# Editing a nanobody against a Lachnospiraceae Hpt domain-containing protein

An arginine on a helix of the target, an Hpt domain-containing protein from Lachnospiraceae, lies against CDR3 of the starting nanobody. Structures and binding changes here are all computed, with none measured in the laboratory.

Target: MGVFIDKLEAYGADTEVGLARFAGDEGLYERCFYMLIDDENFATLQEAVAAKKYDEAFSAAHALKGVVGNLELAPLYQAVSVAVESLRASKLDNIEAEVAKVAEEYEKIKAL

Starting nanobody: EVQLVESGGGLVQAGGSLRLSCVASGIDFGFDSFAWYRQPPGNERDWVATILGPFTIEADSVKGRFTVSRDNAKNTLYLQMNSLEPEDTATYYCWDGFDLIWGQGTLVTVSS

Modelled complex:
């Protein structure tokens, strides 16, 4: 079966690397992907930025980056990474737009 | 250089508890996903539990008895094993999914 892998490849994931991270266990890779769908850190990131609680926003974005990076979801990883770096450096001029880009990529992941 | 060192294995009676530790060095511990696998004598290596960001997930055969956790300040991954059964006898391995590194294993023997 490769329907899950095919969907991730179409999104832009490097599934060969992603699968290796789960020791070749496609079923486990898929289970962990669906845990990302329910990840509270995305909602926490949005809420923290809206409330200008940037320490909380950084913590949420950093945690999300870790999950997304380990799942090899490259477009979402790039979007989250931009937000993480802006928060780390306290360069907040574009943070709302950067979080909107994260939201856009997250919705693509949910539609898979 | 990334290294993973497991410890805490030993002989325990059925119904007993053990806590395994996996100390990591040379990595950003909070970023990586980690897992425990086990290899029963004469069998293939089986997935036990995974920690990915804020998420933990355990194999059905150990759910409710084993808990994976980590202490980022100590760069240590844990597996708390309760209500041990003879079928839990195996060499337990720590796995870093991001760096694709196995530890050398720690032997757990559960006597009836």
């Amino acid at each position: 079966m490769g329907v899950f892998i095919d969907k991730l490849e179409a999104y832009g994931a490097d599934t060969e690397v992603g699968l290796a991270r789960f020791a070749g266990d496609e079923g486990l890779y898929e289970r962990c992907f669906y845990m990302l769908i329910d990840d509270e850190n995305f909602a926490t990131l949005q809420e923290a930025v809206a409330a200008k609680k940037y320490d909380e926003a950084f913590s949420a974005a950093h945690a999300l980056k870790g999950v997304v990076g380990n799942l090899e979801l490259a477009p979402l990883y790039q979007a989250v990474s931009v937000a993480v770096e802006s928060l780390r450096a306290s360069k907040l001029d574009n943070i709302e737009a950067e979080v909107a880009k994260v939201a856009e990529e997250y919705e693509k992941i949910k539609a898979l | 250089e990334v290294q993973l060192v497991e410890s805490g294995g030993g002989l325990v009676q059925a119904g007993g508890s053990l806590r395994l530790s996996c100390v990591a060095s040379g990595i950003d511990f909070g970023f990586d996903s980690f897992a425990w696998y086990r290899q029963p004598p004469g069998n293939e290596r089986d997935w036990v539990a995974t920690i990915l960001g804020p998420f933990t997930i355990e194999a059905d055969s150990v759910k409710g008895r084993f808990t994976v956790s980590r202490d980022n300040a100590k760069n240590t991954l844990y597996l708390q094993m309760n209500s041990l059964e003879p079928e839990d006898t195996a060499t337990y391995y720590c796995w870093d999914g991001f760096d694709l590194i196995w530890g050398q294993g720690t032997l757990v023997t559960v006597s009836s």

Numbering is sequential along each chain, not by an antibody scheme. Each step edits the parent, the best design so far. Residues belong to the nanobody unless assigned to the target.

## F31L, D32S, G97W and L100E

F31 rests on target K65, G66 and Y77, and L100 on target A20 and R21. D32 and G97 graze target N70 and R21, respectively. Placed in the parent, these edits shift predicted binding sharply downward. No reliable pose emerges, so contacts cannot explain the loss.

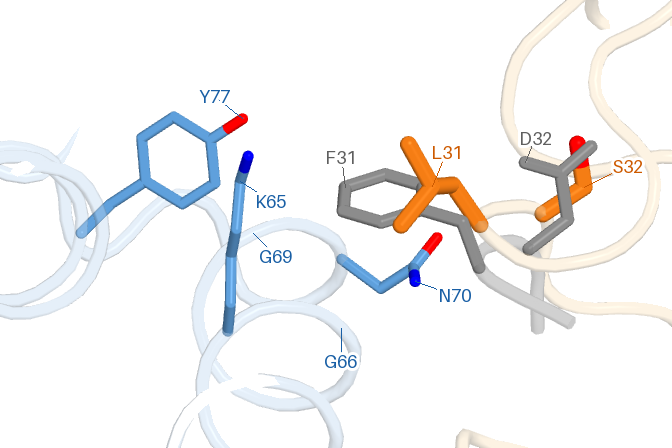
F31L and D32S near target K65, G66, N70 and Y77, with old side chains gray, new ones orange and target residues blue. In every panel, a dashed line is a polar contact in that particular model; the text counts only contacts that most of the models share.

## S33Y, F55I, I57G and G97S

S33 hydrogen-bonds to target N70, F55 and I57 share target M35, and G97 skirts target R21. The edits yield a much looser predicted binder. Y33 reaches target F22 but lacks the hydrogen bonds, and G57 hardly meets the target. Removing that side chain plausibly sacrifices hydrophobic burial.

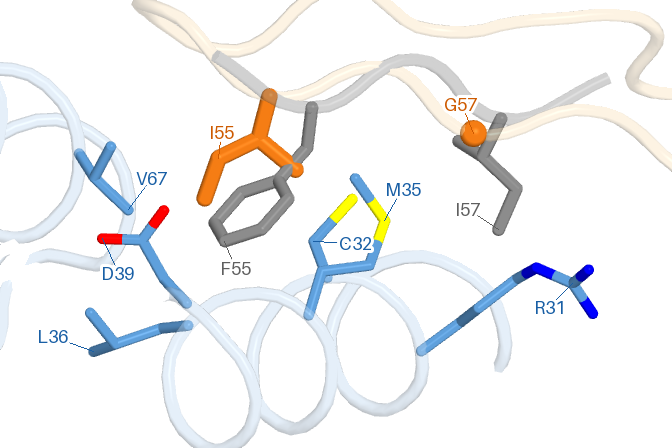
F55I and I57G near target R31, M35 and V67.

## L52D, F55L and G97T

L52 nestles among target C32, V67, N70 and L71, F55 covers target M35 and D39, and G97 brushes target R21. The edits seem to diminish predicted affinity greatly, leaving no dependable pose. A carboxylate in leucine's largely nonpolar surroundings may be costly to desolvate.

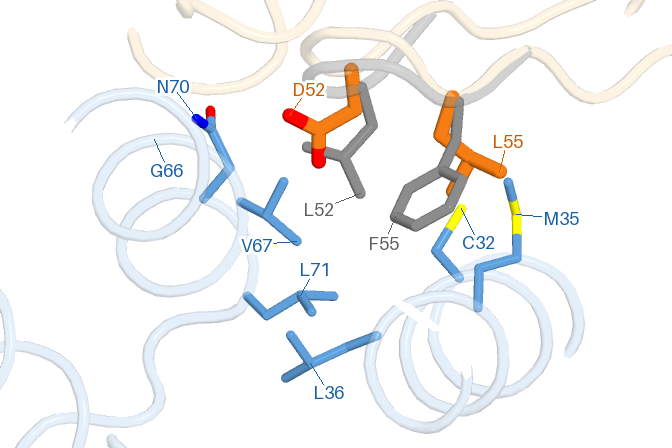
L52D and F55L, laid onto the parent's pose, near target C32, M35, V67 and L71.

## F31L and L100H

F31 lies on target K65, G66 and Y77, and L100 against target A20 and R21. This pair shifts modelled binding unfavorably. L31 retains only a backbone hydrogen bond to target N70, and H100 keeps only target A20. Lost packing at either position could be responsible.

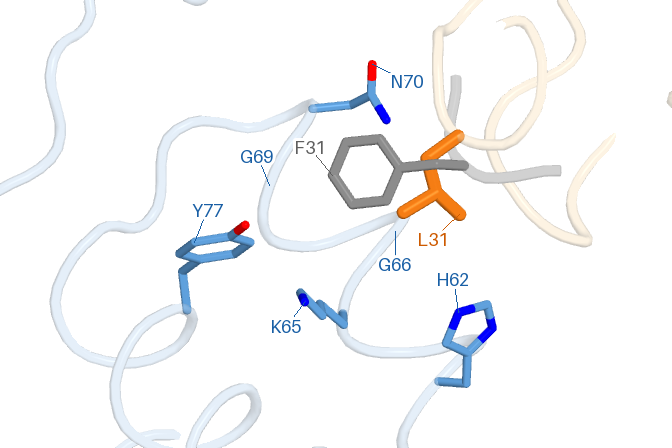
F31L near target K65, G66, N70 and Y77.

## S33L, F55M and F98E

S33 hydrogen-bonds to target N70, F55 contacts target M35 and D39, and F98 leans on target R21. The edits yield a tighter predicted binder, which becomes the parent.

L33 spans target R21, F22 and N70, M55 meets target M35 and V67, and E98 forms a backbone hydrogen bond with target R21. Y37 gains a hydrogen bond to target F22's backbone, while F31 slips off target K65 and G66. Broader nonpolar packing may contribute, though no edit is isolated.

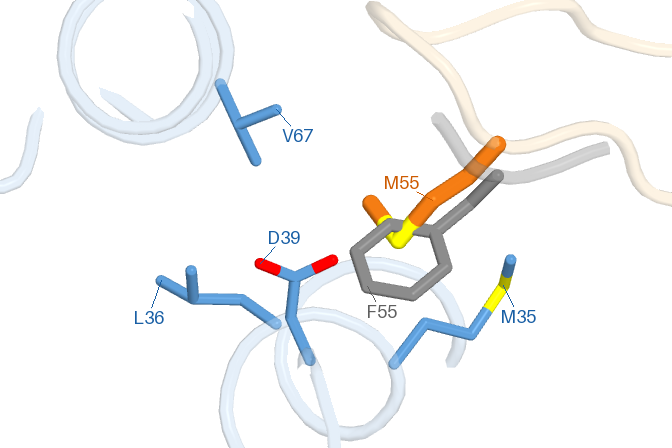
F55M near target M35, D39 and V67.

## F31L, I57L, E58Y and E98Q

I57 rests on target R31 and M35, and E98 bonds to target R21. F31 and E58 make only glancing contact. The edits seem to leave predicted affinity intact, and the parent stays. L57 adds target C32, while Q98 loses the bond, suggesting that it is dispensable or compensated.

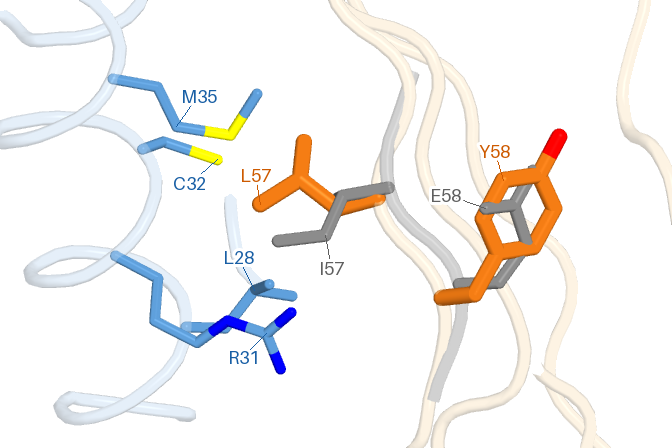
I57L and E58Y near target R31, C32 and M35.

## F31H, M55F and W95V

F31 is peripheral, M55 touches target M35 and V67, and W95 lies on target R21 and A23, hydrogen-bonding to the arginine's backbone. Predicted binding stays about where it was, so the parent stands. V95 loses steady contact, but F55 adds target L36 and D39, perhaps offsetting the loss.

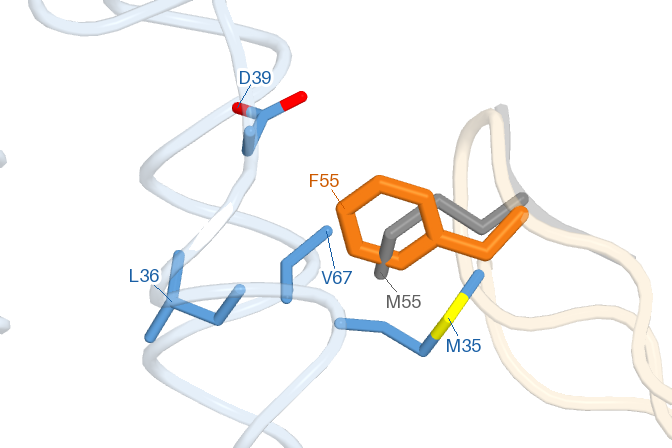
M55F near target M35, L36, D39 and V67.

## F31Y, L52I, P54Y and G97K

L52 contacts target C32, V67, N70 and L71, whereas F31, P54 and G97 only skim the surface. The edits yield a far looser predicted binder with no trustworthy pose. Lysine beside target R21 could be repelled, but uncharged replacements of G97 also accompany large losses, hinting at a need for glycine's smallness or flexibility.

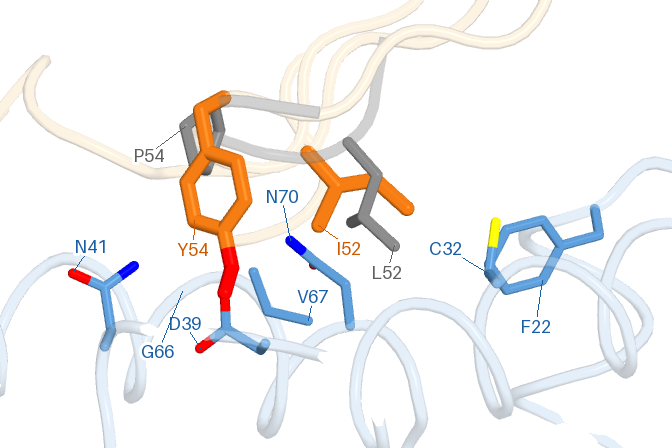
L52I and P54Y near target C32, N41, V67 and N70.

## L33D and G97E

L33 bridges target R21, F22 and N70, with G97 just beside the arginine. The pair seems to diminish predicted affinity severely. D33 hydrogen-bonds to target N70 and E97 presses against target R21, but L52 loses target V67 and L71. Even a complementary charge at 97 may displace the binder, although burying D33 could also be costly.

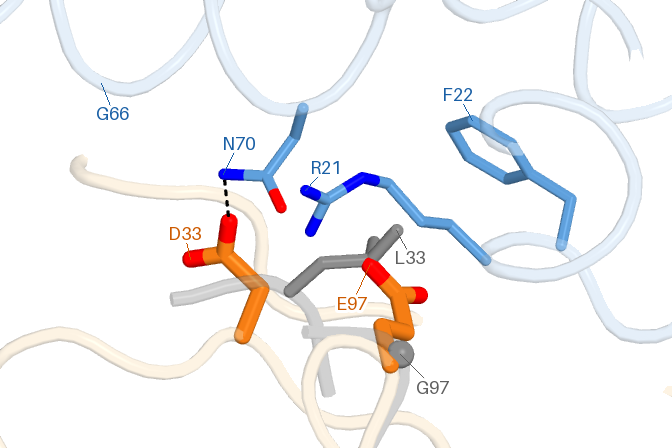
L33D and G97E near target R21, F22 and N70.

## L52V, T56Y, I57F and E98Y

L52 sits among target C32, V67, N70 and L71, and I57 on target R31 and M35. T56 brushes that methionine, and E98 bonds to target R21. Modelled binding is essentially unmoved, and the parent is retained. V52 keeps only target N70, while F57 adds target C32, possibly compensating for the shorter valine.

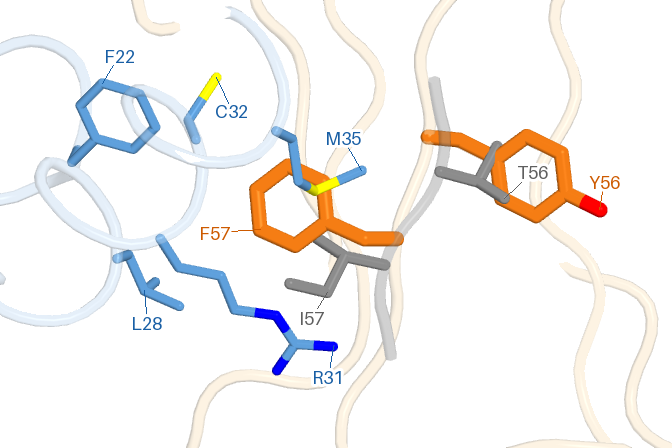
I57F and T56Y near target R31, C32 and M35.

## F31L and L33N

F31 grazes target G66 and N70, and L33 lies against target R21, F22 and N70. The pair yields a binder predicted to match the parent, which remains. N33 hydrogen-bonds to target N70 and to target R21's backbone. Neutral polar contacts can apparently substitute for leucine's packing.

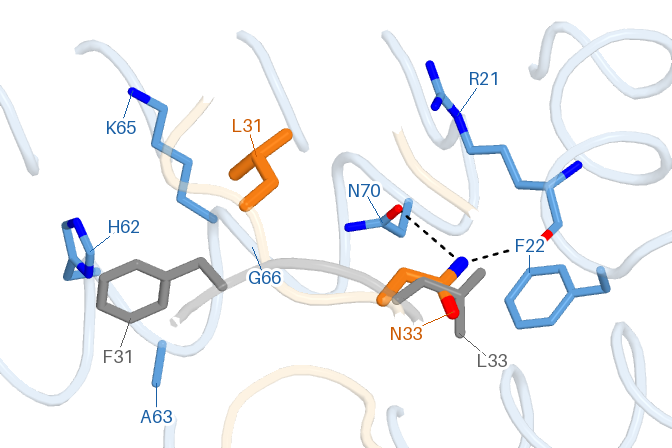
L33N and F31L near target R21, F22, G66 and N70.

## T50L, I57M and L100D

T50 just reaches target L28, I57 covers target R31 and M35, and L100 meets target A20 and R21. The edits seem to weaken predicted affinity greatly. M57 keeps isoleucine's partners and L50 gains target F22, L28 and C32, but D100 disengages, Y37 loses its hydrogen bond and L52 loses target C32 and L71. Crowding at 50 or lost nonpolar contact at 100 may be responsible.

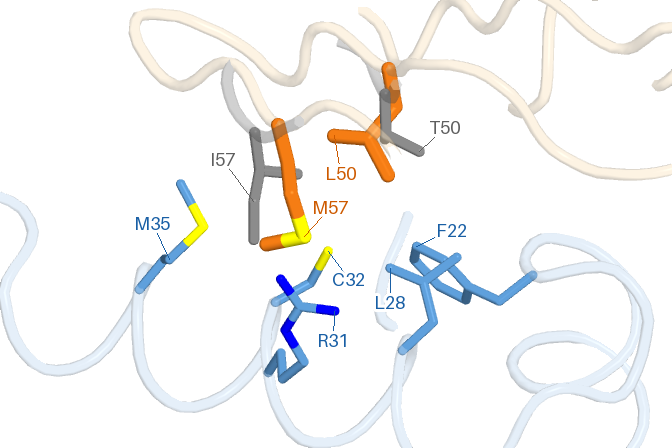
I57M and T50L near target F22, L28, R31 and M35.

## P54H and T56I

P54 lightly touches target N41 and V67, and T56 target M35. These edits shift predicted binding favorably and are carried forward. H54 hydrogen-bonds to target D39 and N41 and meets target A63, while E98 gains a hydrogen bond to target N70. I56 remains marginal, so histidine, whose ring nitrogens can bond where proline cannot, is the likelier contributor.

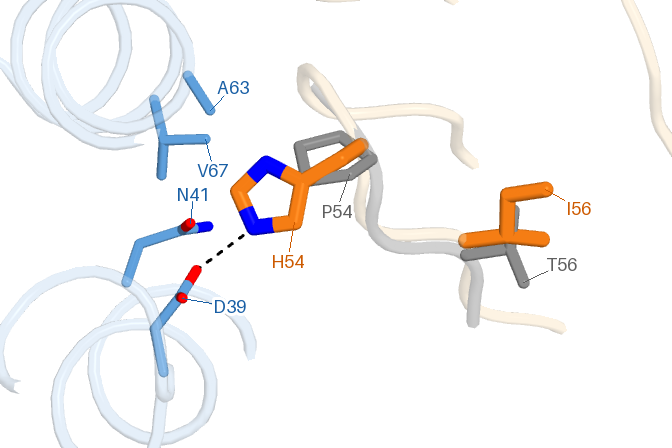
P54H and T56I near target D39, N41 and A63.

## D28V, F31L, F34M and G53V

D28, F31 and F34 have no steady target contact, and G53 grazes target V67. The edits yield a tighter predicted binder, the new parent. Only V53 engages, settling on target A63, G66 and V67, although E98 loses its hydrogen bond to target N70. Valine probably covers nonpolar surface that glycine leaves open, but the other edits could act indirectly.

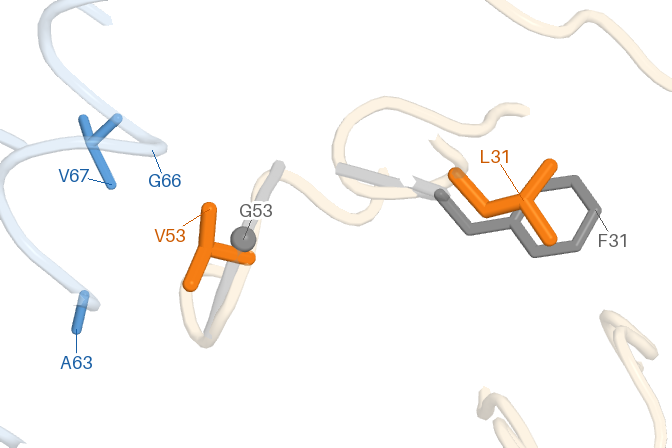
G53V and F31L near target A63, G66 and V67.

## M55I and E98Q

M55 contacts target C32, M35 and V67, and E98 rests on target N70. The pair seems to preserve predicted affinity, leaving the parent in place. I55 keeps target M35 and V67, L52 takes over target C32, and Q98 still meets target N70. The same surface thus appears covered.

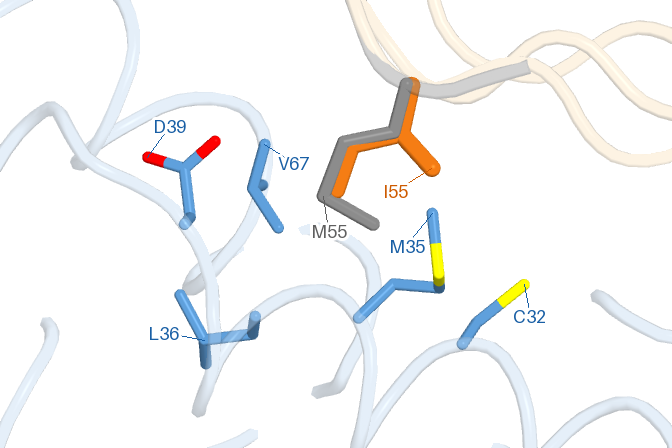
M55I near target C32, M35 and V67.

## V53A, I57Y and G97R

V53 lies on target A63, G66 and V67, I57 on target R31 and M35, and G97 beside target R21. The edits shift predicted binding steeply downward, with no credible pose to interpret. Reduced packing at 53, tyrosine's bulk or another replacement of G97 could each contribute.

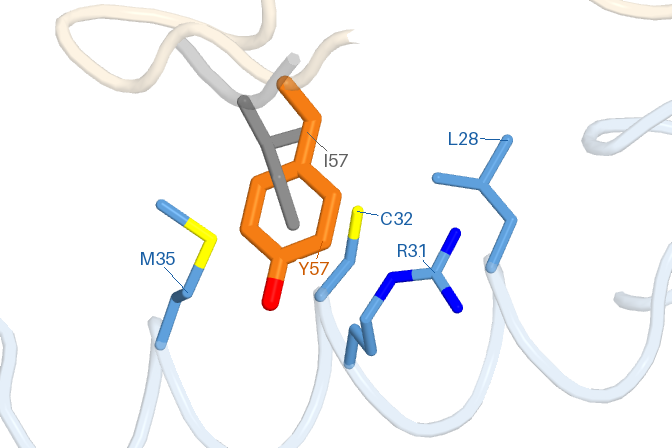
I57Y near target L28, R31, C32 and M35.

## The resulting design

The best design carries D28V, F31L, S33L, F34M, G53V, P54H, F55M, T56I and F98E. It is predicted to bind far better than the start, with a confidently modelled interface.

Final nanobody: EVQLVESGGGLVQAGGSLRLSCVASGIVFGLDLMAWYRQPPGNERDWVATILVHMIIEADSVKGRFTVSRDNAKNTLYLQMNSLEPEDTATYYCWDGEDLIWGQGTLVTVSS

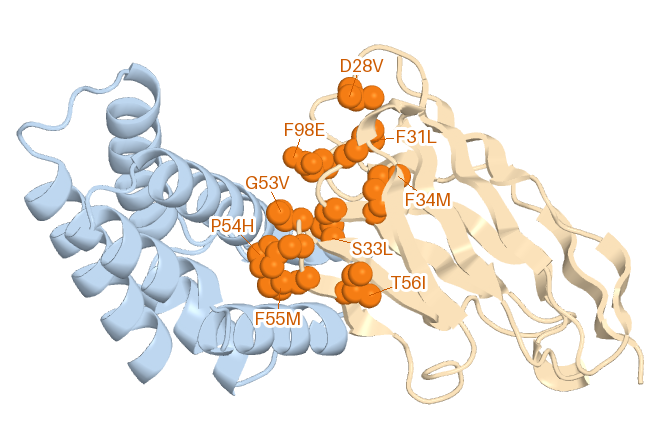
The final complex, with the target pale blue, the nanobody pale orange and side chains differing from the start as orange spheres.

## What the target wants

The predictions favor nonpolar CDR2 side chains at 52, 53, 55 and 57, covering target C32, M35, A63, V67 and L71, with some latitude in shape. Beside them, histidine at 54 supplies hydrogen bonds to target D39 and N41. Position 33 suits leucine or neutral asparagine between target R21 and N70. Y37, W95 and L100 engage target A20 through A23, and W47 covers target L28 and R31. Positions 31 and 98 tolerate variety.

The predictions disfavor replacing G97, putting polar residues at 100, placing aspartate at 33 or 52, and removing the side chain at 57. Because every step combines edits, these preferences remain inferences, with the most consistent pattern arguing for glycine at 97.